Mutational analysis of a minibinder against a glyoxalase family protein

A binder for this site must cover a chemically mixed surface, where β-strands carry methionines among polar and charged side chains and the neighboring loops carry aromatic rings. Burying the nonpolar groups is generally favorable, whereas stripping water from the polar ones has a cost. The target was a glyoxalase/bleomycin resistance/extradiol dioxygenase family protein from Levilactobacillus, and the binder was a helical protein of 63 residues.

Target sequence: MDARTTPYFSFADAKTAVSYYQEVFGATDVYRLSPDRDQARIFGVPDGVDLTDITMYGGFKILGLNFSFSDAFGGQTQPSNQVSVMLDINSADTQAVAALDQLYARLMASGKVTVKMPYAQQFWGNKMGTIVDQYGITWMLSCSPWADQRQSF

Starting binder sequence: REEAVRRMYELLKKMSEHEIQRFLEFHMSDVSMAGLSEEEFKEEEQIAKEAYELAMAYKEANQ

Co-folded model of the target and the binder:
């Protein structure tokens, strides 16, 4: 079955947000589409705004995973705890293990995330951590053995 | 505290080891986001840890 999920972020200023994810999360494959004059009018973008600063749609990758975004036209965004993004890796995949370890080291070196639970081995046996980024998005970092796909819960 | 540990133990006891690990992963993430002081977080962590240890001992005894 060809299906997938892609987290979609609304930012007050997506151009600036992308720079943050590149610096702090090491995001790659970045792209942004700006409006032309007619599209800008439809979105209610004021005259005199440099349209290259406006984002209709964009994307990037973290750990090879796709994320999409746009500007939050017509308003400010508000952080919510109802949805979190889990970066969930299989501990049997040594490349993925190293990549998440390196990502966490990058996050810590940046000084630009809030650590709620350090990414480390936990008392239940798996590595897990929780951080909140500068835009209020919660990220769960999880490294555990992946069992049969039909795991119950 | 003792009551809280017992309540969680009774819940975990009904779960498989894999289910317990998934539950604790999400539960402790929620606890970390609750705005607790360091002391309050440590209390919640200790409750979960003690319940986990009791549940694992129960499963060992019932192999």
């Amino acid at each position: 079955m060809d299906a997938r999920t892609t987290p979609y972020f609304s930012f007050a200023d997506a151009k600036t947000a992308v720079s943050y994810y590149q610096e702090v999360f090491g995001a790659t494959d970045v792209y942004r589409l700006s409006p032309d004059r007619d599209q800008a009018r439809i979105f209610g973008v004021p005259d005199g705004v440099d349209l290259t600063d406006i984002t209709m749609y964009g994307g990037f990758k973290i750990l090879g995973l796709n994320f999409s975004f746009s500007d939050a036209f017509g308003g400010q965004t508000q952080p919510s705890n109802q949805v979190s993004v889990m970066l969930d890796i299989n501990s049997a995949d040594t490349q993925a293990v190293a990549a998440l370890d390196q990502l966490y080291a990058r996050l810590m070196a940046s000084g630009k995330v809030t650590v709620k639970m350090p990414y480390a081995q936990q008392f239940w046996g798996n590595k897990m951590g929780t951080i909140v980024d500068q835009y209020g998005i919660t990220w769960m970092l999880s490294c555990s053995p992946w069992a049969d796909q039909r795991q119950s819960f | 505290r003792e009551e809280a540990v017992r309540r969680m133990y009774e819940l975990l006891k009904k779960m498989s080891e894999h289910e317990i690990q998934r539950f604790l992963e999400f539960h402790m993430s929620d606890v970390s986001m609750a705005g607790l002081s360091e002391e309050e977080f440590k209390e919640e962590e200790q409750i979960a840890k003690e319940a986990y240890e009791l549940a694992m001992a129960y499963k060992e005894a019932n192999q």

Every binding outcome was computed from predicted structures, and nothing was measured. Each candidate was made from the best design so far and compared with it. All mutations were in the binder.

The first candidate combined E25D in helix 2 with Y52W in helix 3. The starting design could not be placed reliably on the target, so Glu25 and Tyr52 had no assignable contacts. In this binder, the pair boosted predicted binding, and both mutations were kept. Asp25 hydrogen-bonded to target Trp124, Asn126 and Ser142 and lay against Asn126 and Met128, while Trp52 rested on target Phe123 and Trp124. The shorter acid may have fitted the polar patch better, although neither mutation was tested alone.

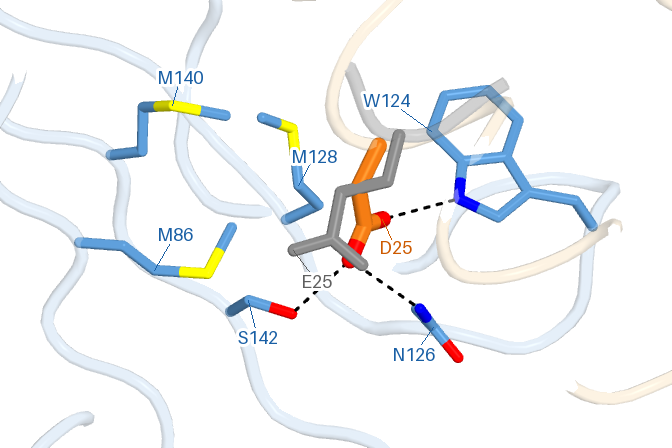
E25D is shown with the old side chain in gray, the new one in orange, and target residues including Trp124, Asn126 and Ser142 in blue. Throughout, dashed lines are the polar contacts of just the one model drawn; only those that persist from model to model count as bonds in the text.

Next, D25M replaced the hydrogen-bonding aspartate, and W52F put a smaller ring where Trp52 had met target Phe123 and Trp124. Due to these mutations, the modelled interaction was undermined, and they were dropped. No dependable binding arrangement emerged. Methionine is longer than aspartate and lacks its carboxylate, which may have suited the polar patch poorly, but W52F could also have contributed.

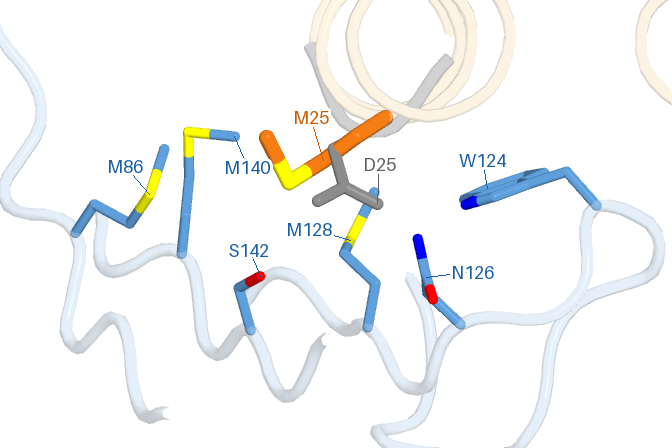
D25M is shown with target Trp124, Asn126, Met128 and Ser142.

F26K and M33Y altered two nonpolar residues of helix 2. Phe26 had lain on target Met86 and Met140, and Met33 against target Lys116, Thr130, Val132 and Thr138. In this variant, predicted recognition of the target was poorer than in the best design so far, and the pair was discarded. The binder's position became uncertain. A charge among methionines or a rigid ring in place of a flexible chain could each have been responsible.

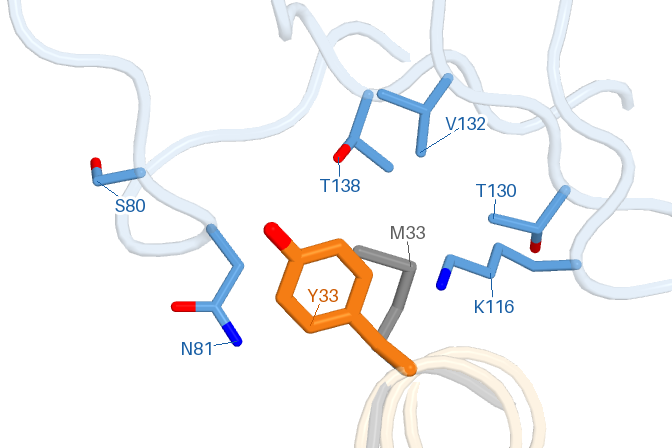
M33Y is shown with target Lys116, Thr130, Val132 and Thr138.

L24G in helix 2 was paired with A48E in helix 3. Leu24 had leaned on target Trp124, and Ala48 had just grazed target Phe123. On this prediction, the pair would make binding weaker, so it was not kept. The complex was too uncertain to yield contacts. Glycine removes a nonpolar side chain and tends to loosen helices, while glutamate would bring charge near an aromatic ring, and either may have mattered.

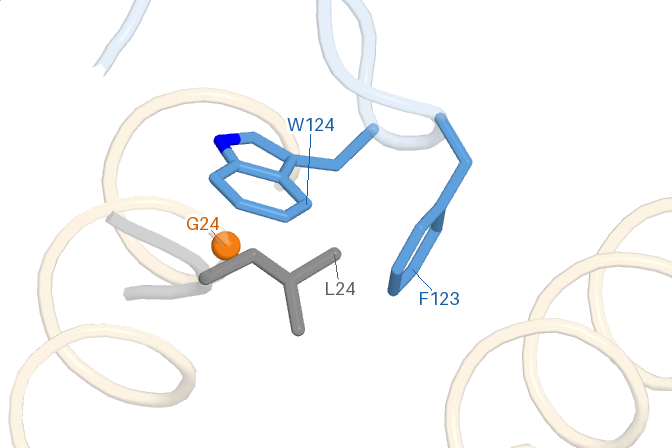
L24G is shown with target Phe123 and Trp124.

L24F enlarged the residue lying on target Trp124, while D25V removed the carboxylate bonded to target Trp124, Asn126 and Ser142. Once both were introduced, the computed interaction persisted about unaltered, and neither was adopted. Phe24 reached target Phe123 as well as Trp124, and Val25 touched target Met128. Binder Glu45 and Ala48 settled against target Phe123 and binder His18 against target Ala147, but binder Gln21 and Ser29 lost their hydrogen bonds. Added packing apparently offset the lost polar contacts, so aspartate was not indispensable in this setting.

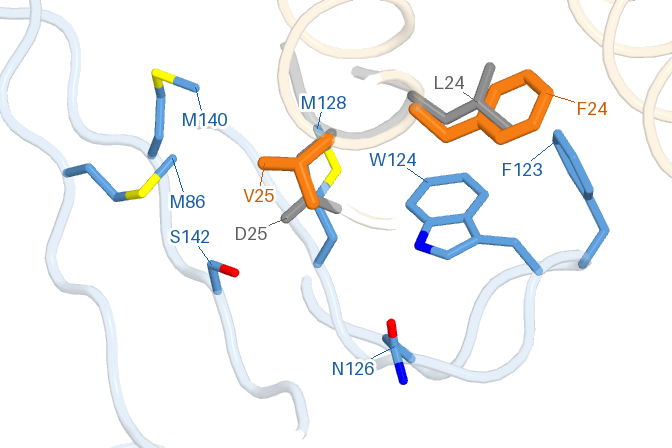
D25V and L24F are shown with target Phe123, Trp124, Asn126 and Met128.

E19Q and S29A both lay in helix 2. Glu19 had no persistent partner, whereas Ser29 hydrogen-bonded to target Thr130 and touched Met140. In this binder, the mutations boosted predicted binding and were carried forward. Ala29 stayed on Met140, and binder Ser32 took over the bond to Thr130. Binder Arg22 replaced Asp25 as the partner of target Ser142, and Trp52 gained a hydrogen bond to the backbone of target Phe123. Binder Asp25 and Met33 lost packing with target Met128 and Thr130, respectively. Alanine's preference for helices or the removal of a negative charge may have helped the helix reseat.

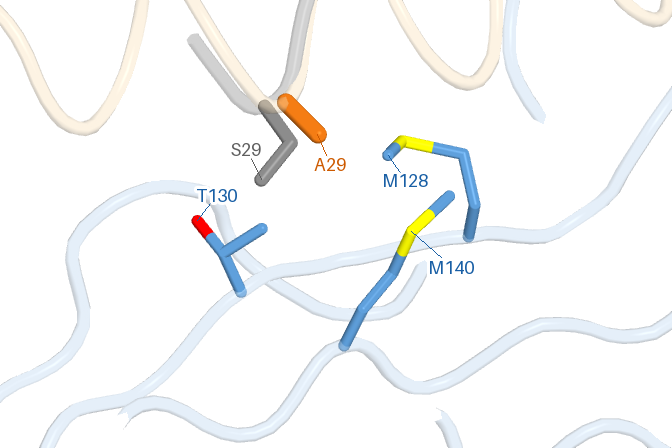
S29A is shown with target Met128, Thr130 and Met140.

H18P, near the start of helix 2, was combined with M56L in helix 3. His18 had touched target Ser152, and Met56 made no lasting contact. Due to the pair, the predicted interaction was reinforced, and this became the best design so far. Pro18 lay against target Asp148, while Leu56 remained off the interface. Binder Arg22 gained packing and a hydrogen bond with target Gln149, and Asp25 regained target Met128. Proline is often accommodated in a helix's first turn and may have steadied this end, though M56L could share the credit.

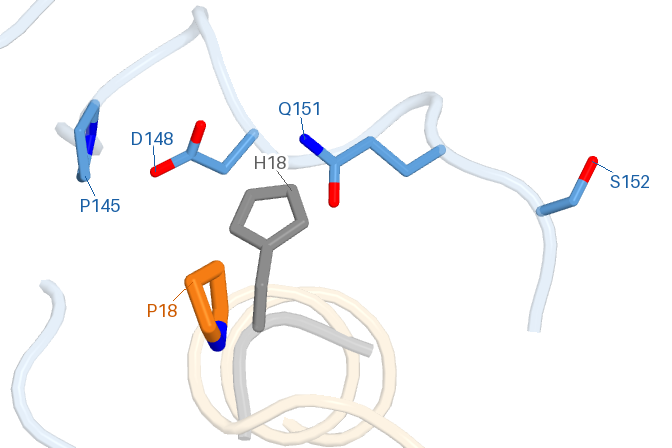
H18P is shown with target Pro145, Asp148, Gln151 and Ser152.

W52Y and L56M restored two starting residues in helix 3. Trp52 had contacted target Phe123 and Trp124 and bonded to the Phe123 backbone, while Leu56 had no partner. In this variant, computed recognition about equaled that of the best design so far, which was retained. Tyr52 covered both rings without the hydrogen bond, suggesting that aromatic packing mattered more here than that bond.

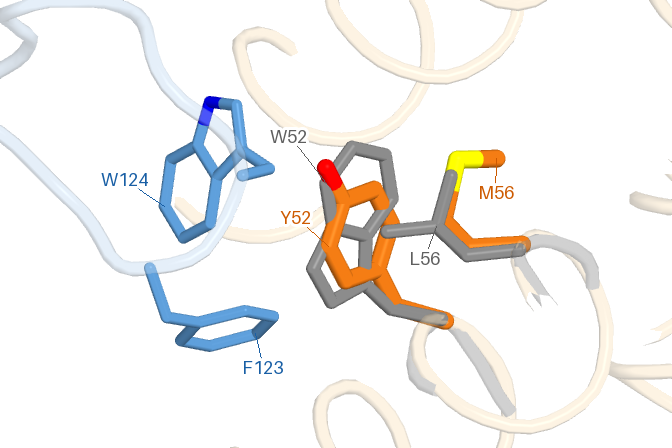
W52Y and L56M are shown with target Phe123 and Trp124.

R1N changed the binder's N-terminal residue, which had no sustained contact with the target. On this prediction, the mutation would make binding stronger, and it was kept. Asn1 likewise found no partner, so the contacts did not explain the gain.

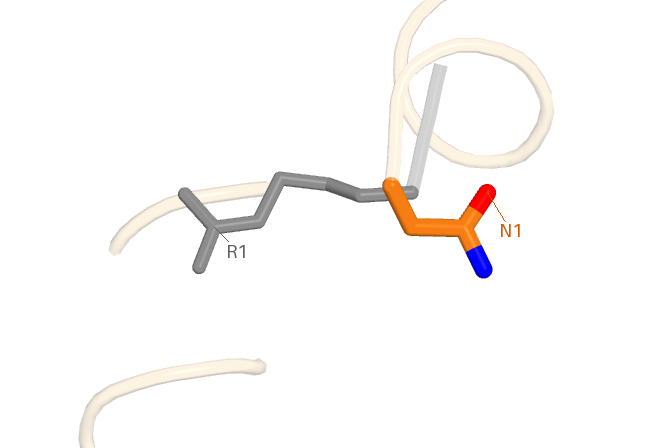
R1N is shown, with no target residue near enough to draw.

Y58E put an acid in place of a helix 3 tyrosine outside the interface. Once it was introduced, the modelled interaction remained much the same, and Tyr58 was retained. Glu58 also made no lasting contact, consistent with a position that contributed little to recognition.

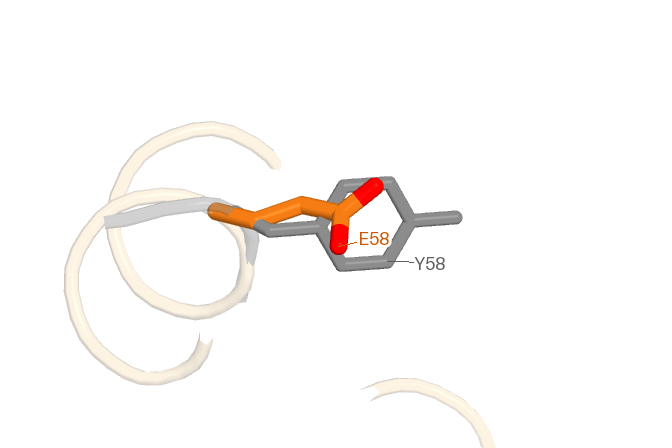
Y58E is shown, with no target residue in range.

D25E and W52Y together reversed the first candidate's mutations. Asp25 had hydrogen-bonded to target Trp124 and Asn126, and Trp52 had engaged target Phe123 and Trp124. In this binder, the reversal reduced predicted binding and was rejected. Tyr52 kept the aromatic packing without the backbone bond. Glu25 lay on target Trp124 and Met128 and bonded to Ser142, while binder Arg22 lost its bonds to target Ser142 and Ser144. New packing by binder Leu24 and Met28 on target Phe123, and by Ala29 on target Met140, did not compensate. Because Tyr52 had been tolerated earlier, the longer acid was the likelier cause, perhaps through competition with Arg22.

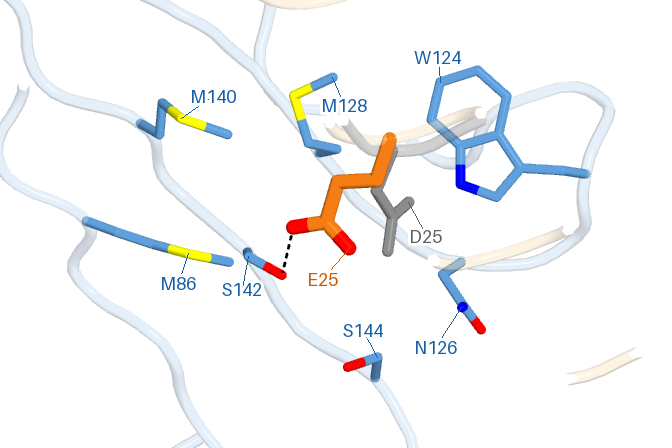
D25E is shown with target Trp124, Asn126, Ser142 and Ser144.

Q19Y and L24V altered helix 2, where Gln19 by now rested on target Phe153 and Leu24 on target Trp124. Due to these mutations, the computed interaction was severely undermined, and both were dropped. Tyr19 only brushed Phe153, although Val24 touched target Phe123 and Trp124 and binder Ala29 gained contact with target Met140. A poorly seated tyrosine or valine's low helix propensity may have contributed, but the contacts did not account for so large a loss.

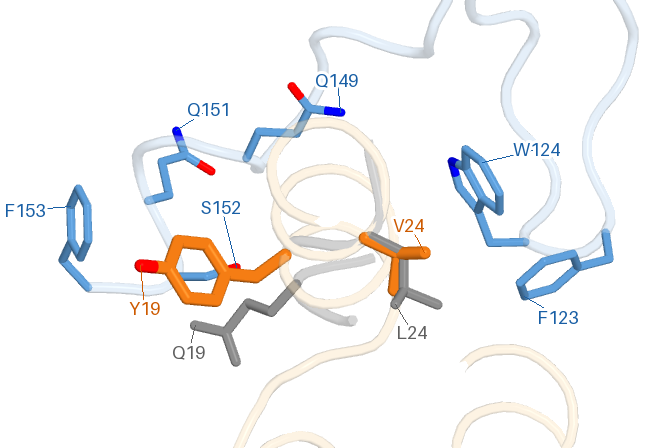
Q19Y and L24V are shown with target Phe123, Trp124 and Phe153.

S16Y enlarged a loop residue just before helix 2 that had no regular target partner. In this variant, predicted recognition was poorer than in the best design so far, and Ser16 stayed. Tyr16 did reach target Gln151 and Phe153, so added contact was no guarantee of improvement. Serine in such a position often caps a helix, a role that tyrosine may have failed to fill.

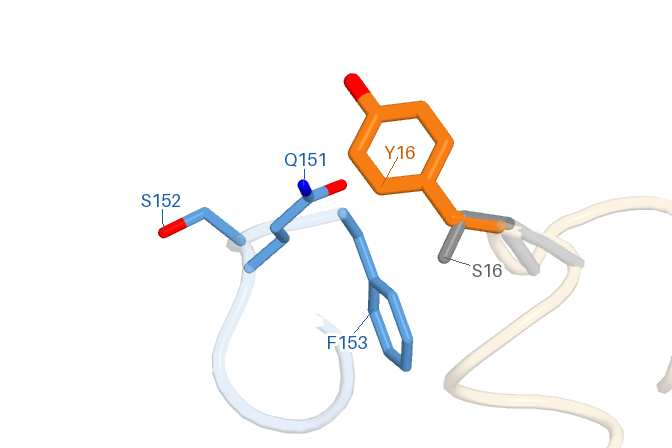
S16Y is shown with target Gln151, Ser152 and Phe153.

K13R exchanged one basic residue for another in helix 1, where Lys13 did not engage the target. On this prediction, binding would be essentially no different, and the mutation was not adopted. Arg13 preserved the charge and also stayed off the interface, which probably explained the result.

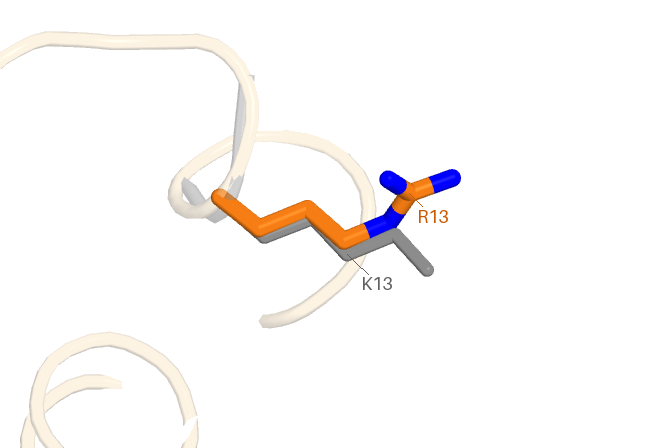
K13R is shown, with no target residue close enough to include.

R22Q replaced the helix 2 arginine that formed a salt bridge with target Asp88 and hydrogen bonds with Ser142 and Ser144. Once it was introduced, the predicted interaction weakened greatly, so Arg22 was retained. Gln22 made none of those contacts and only skimmed target Ser152. As a lone mutation, it pointed directly to this position, where the shorter, neutral glutamine presumably lacked the necessary reach and charge.

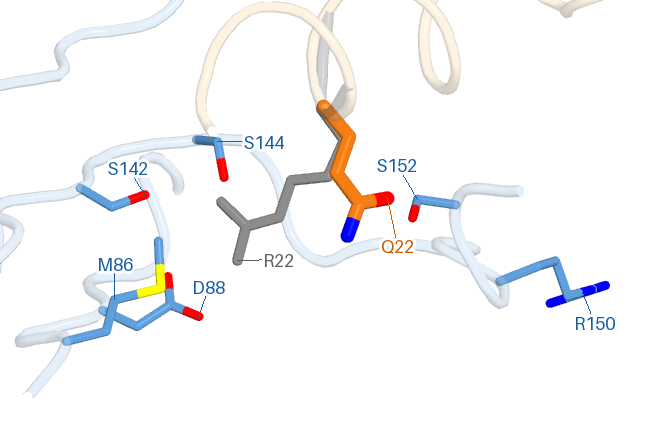
R22Q is shown with target Asp88, Ser142, Ser144 and Ser152.

S16M in the loop was combined with S32E in helix 2. Ser16 had no stable contact, while Ser32 touched target Lys116 and hydrogen-bonded to Thr130. In this binder, the pair sharply reduced predicted binding and was discarded. Glu32 lay against target Lys116 and Met117, with neither a salt bridge nor the Thr130 bond. Binder Met28 and Met33 lost their packing on target Met117 and Lys116, respectively, and Arg22 lost its bond to target Ser144. Binder Gln19 and Arg22 gained contacts with target Gln149 and Met86. The larger glutamate may have displaced its neighbors, though losing Ser16 could also have been costly.

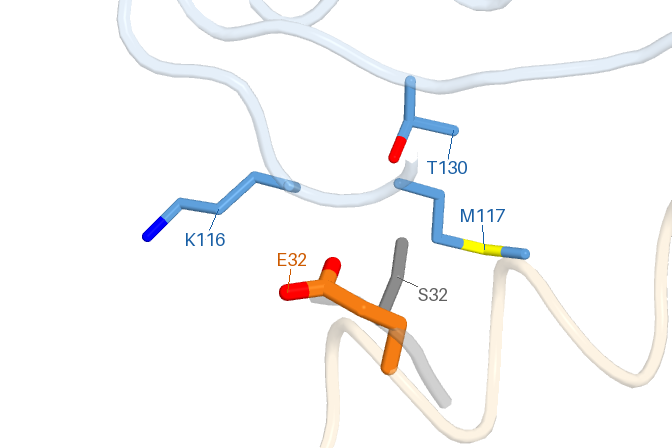
S32E is shown with target Lys116, Met117 and Thr130.

S16M was also paired with Q21V in helix 2. Unlike the unengaged Ser16, Gln21 had lain on target Trp124 and hydrogen-bonded to its backbone. Due to these mutations, the modelled interaction was heavily undermined, and neither was kept. The binder could no longer be positioned with confidence. Valine's side chain cannot form that hydrogen bond, a plausible cause, but its effect was not separated from that of S16M.

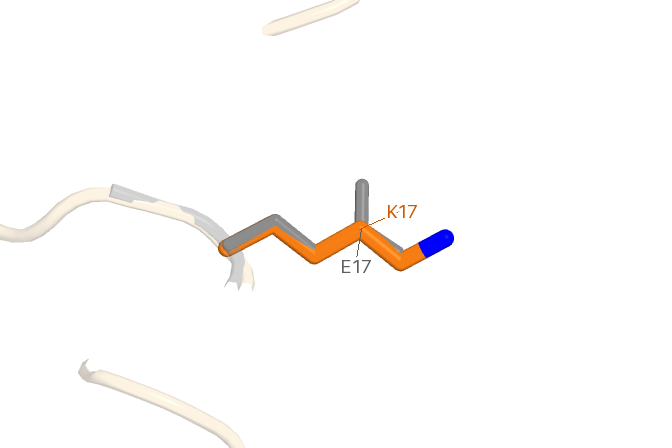

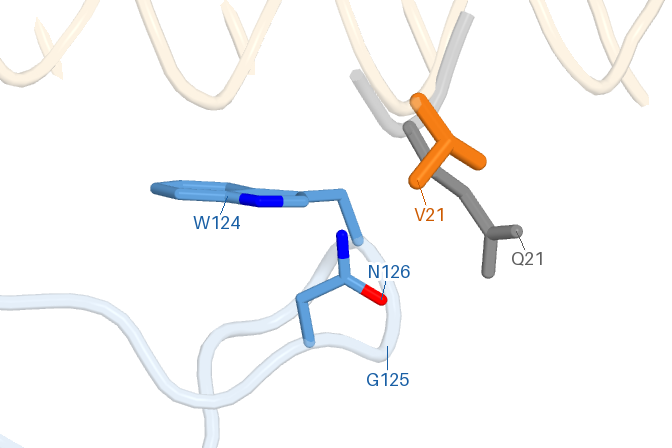Q21V is shown with target Trp124, Gly125 and Asn126.

Between those two S16M candidates, E17K had been tried on the same best design so far, reversing the charge of a helix 2 residue with no lasting target contact. In that variant, predicted recognition was about unchanged, and Glu17 was retained. Lys17 also found no partner, and binder Arg22 lost its bond to target Ser144, suggesting that this bond alone was dispensable.

The best design overall carried R1N, H18P, E19Q, E25D, S29A, Y52W and M56L. It was predicted to bind far better than the starting design, with a confidently modelled interface.

Final binder sequence: NEEAVRRMYELLKKMSEPQIQRFLDFHMADVSMAGLSEEEFKEEEQIAKEAWELALAYKEANQ

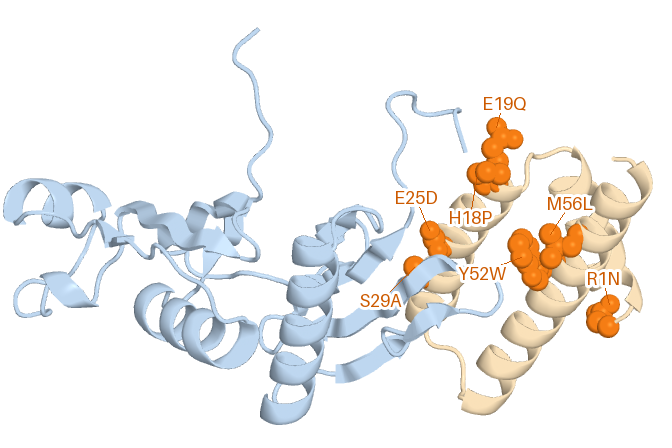
The whole final complex is shown with the target in pale blue, the binder in pale orange, and side chains that differ from the start as orange spheres.

Overall, the predictions favored an interface carried by binder helix 2. Its polar contacts came from an arginine at position 22 reaching target Asp88 and Ser142, a glutamine at 21 bonded to the backbone of target Trp124, and a small hydroxyl at 32 facing target Thr130. Position 25 favored a short side chain, either aspartate bonded to target Trp124 and Asn126 or valine when accompanied by Phe24. Nonpolar binder residues completed the face, with Phe26 on target Met86 and Met140, Met33 on Val132 and Thr138, and Leu24 and Met28 on Trp124. From helix 3, tryptophan or tyrosine at 52 covered target Phe123 and Trp124, supported by binder Glu45 and Lys49 on Phe123.

The clearest changes to avoid, on these predictions, were replacing Arg22 with a shorter neutral residue and putting a bulky one at 16. Paired mutations also argued, less directly, against longer side chains at 25, charge at 26, 32 or 48, tyrosine at 19 or 33, valine at 21, and glycine or valine at 24.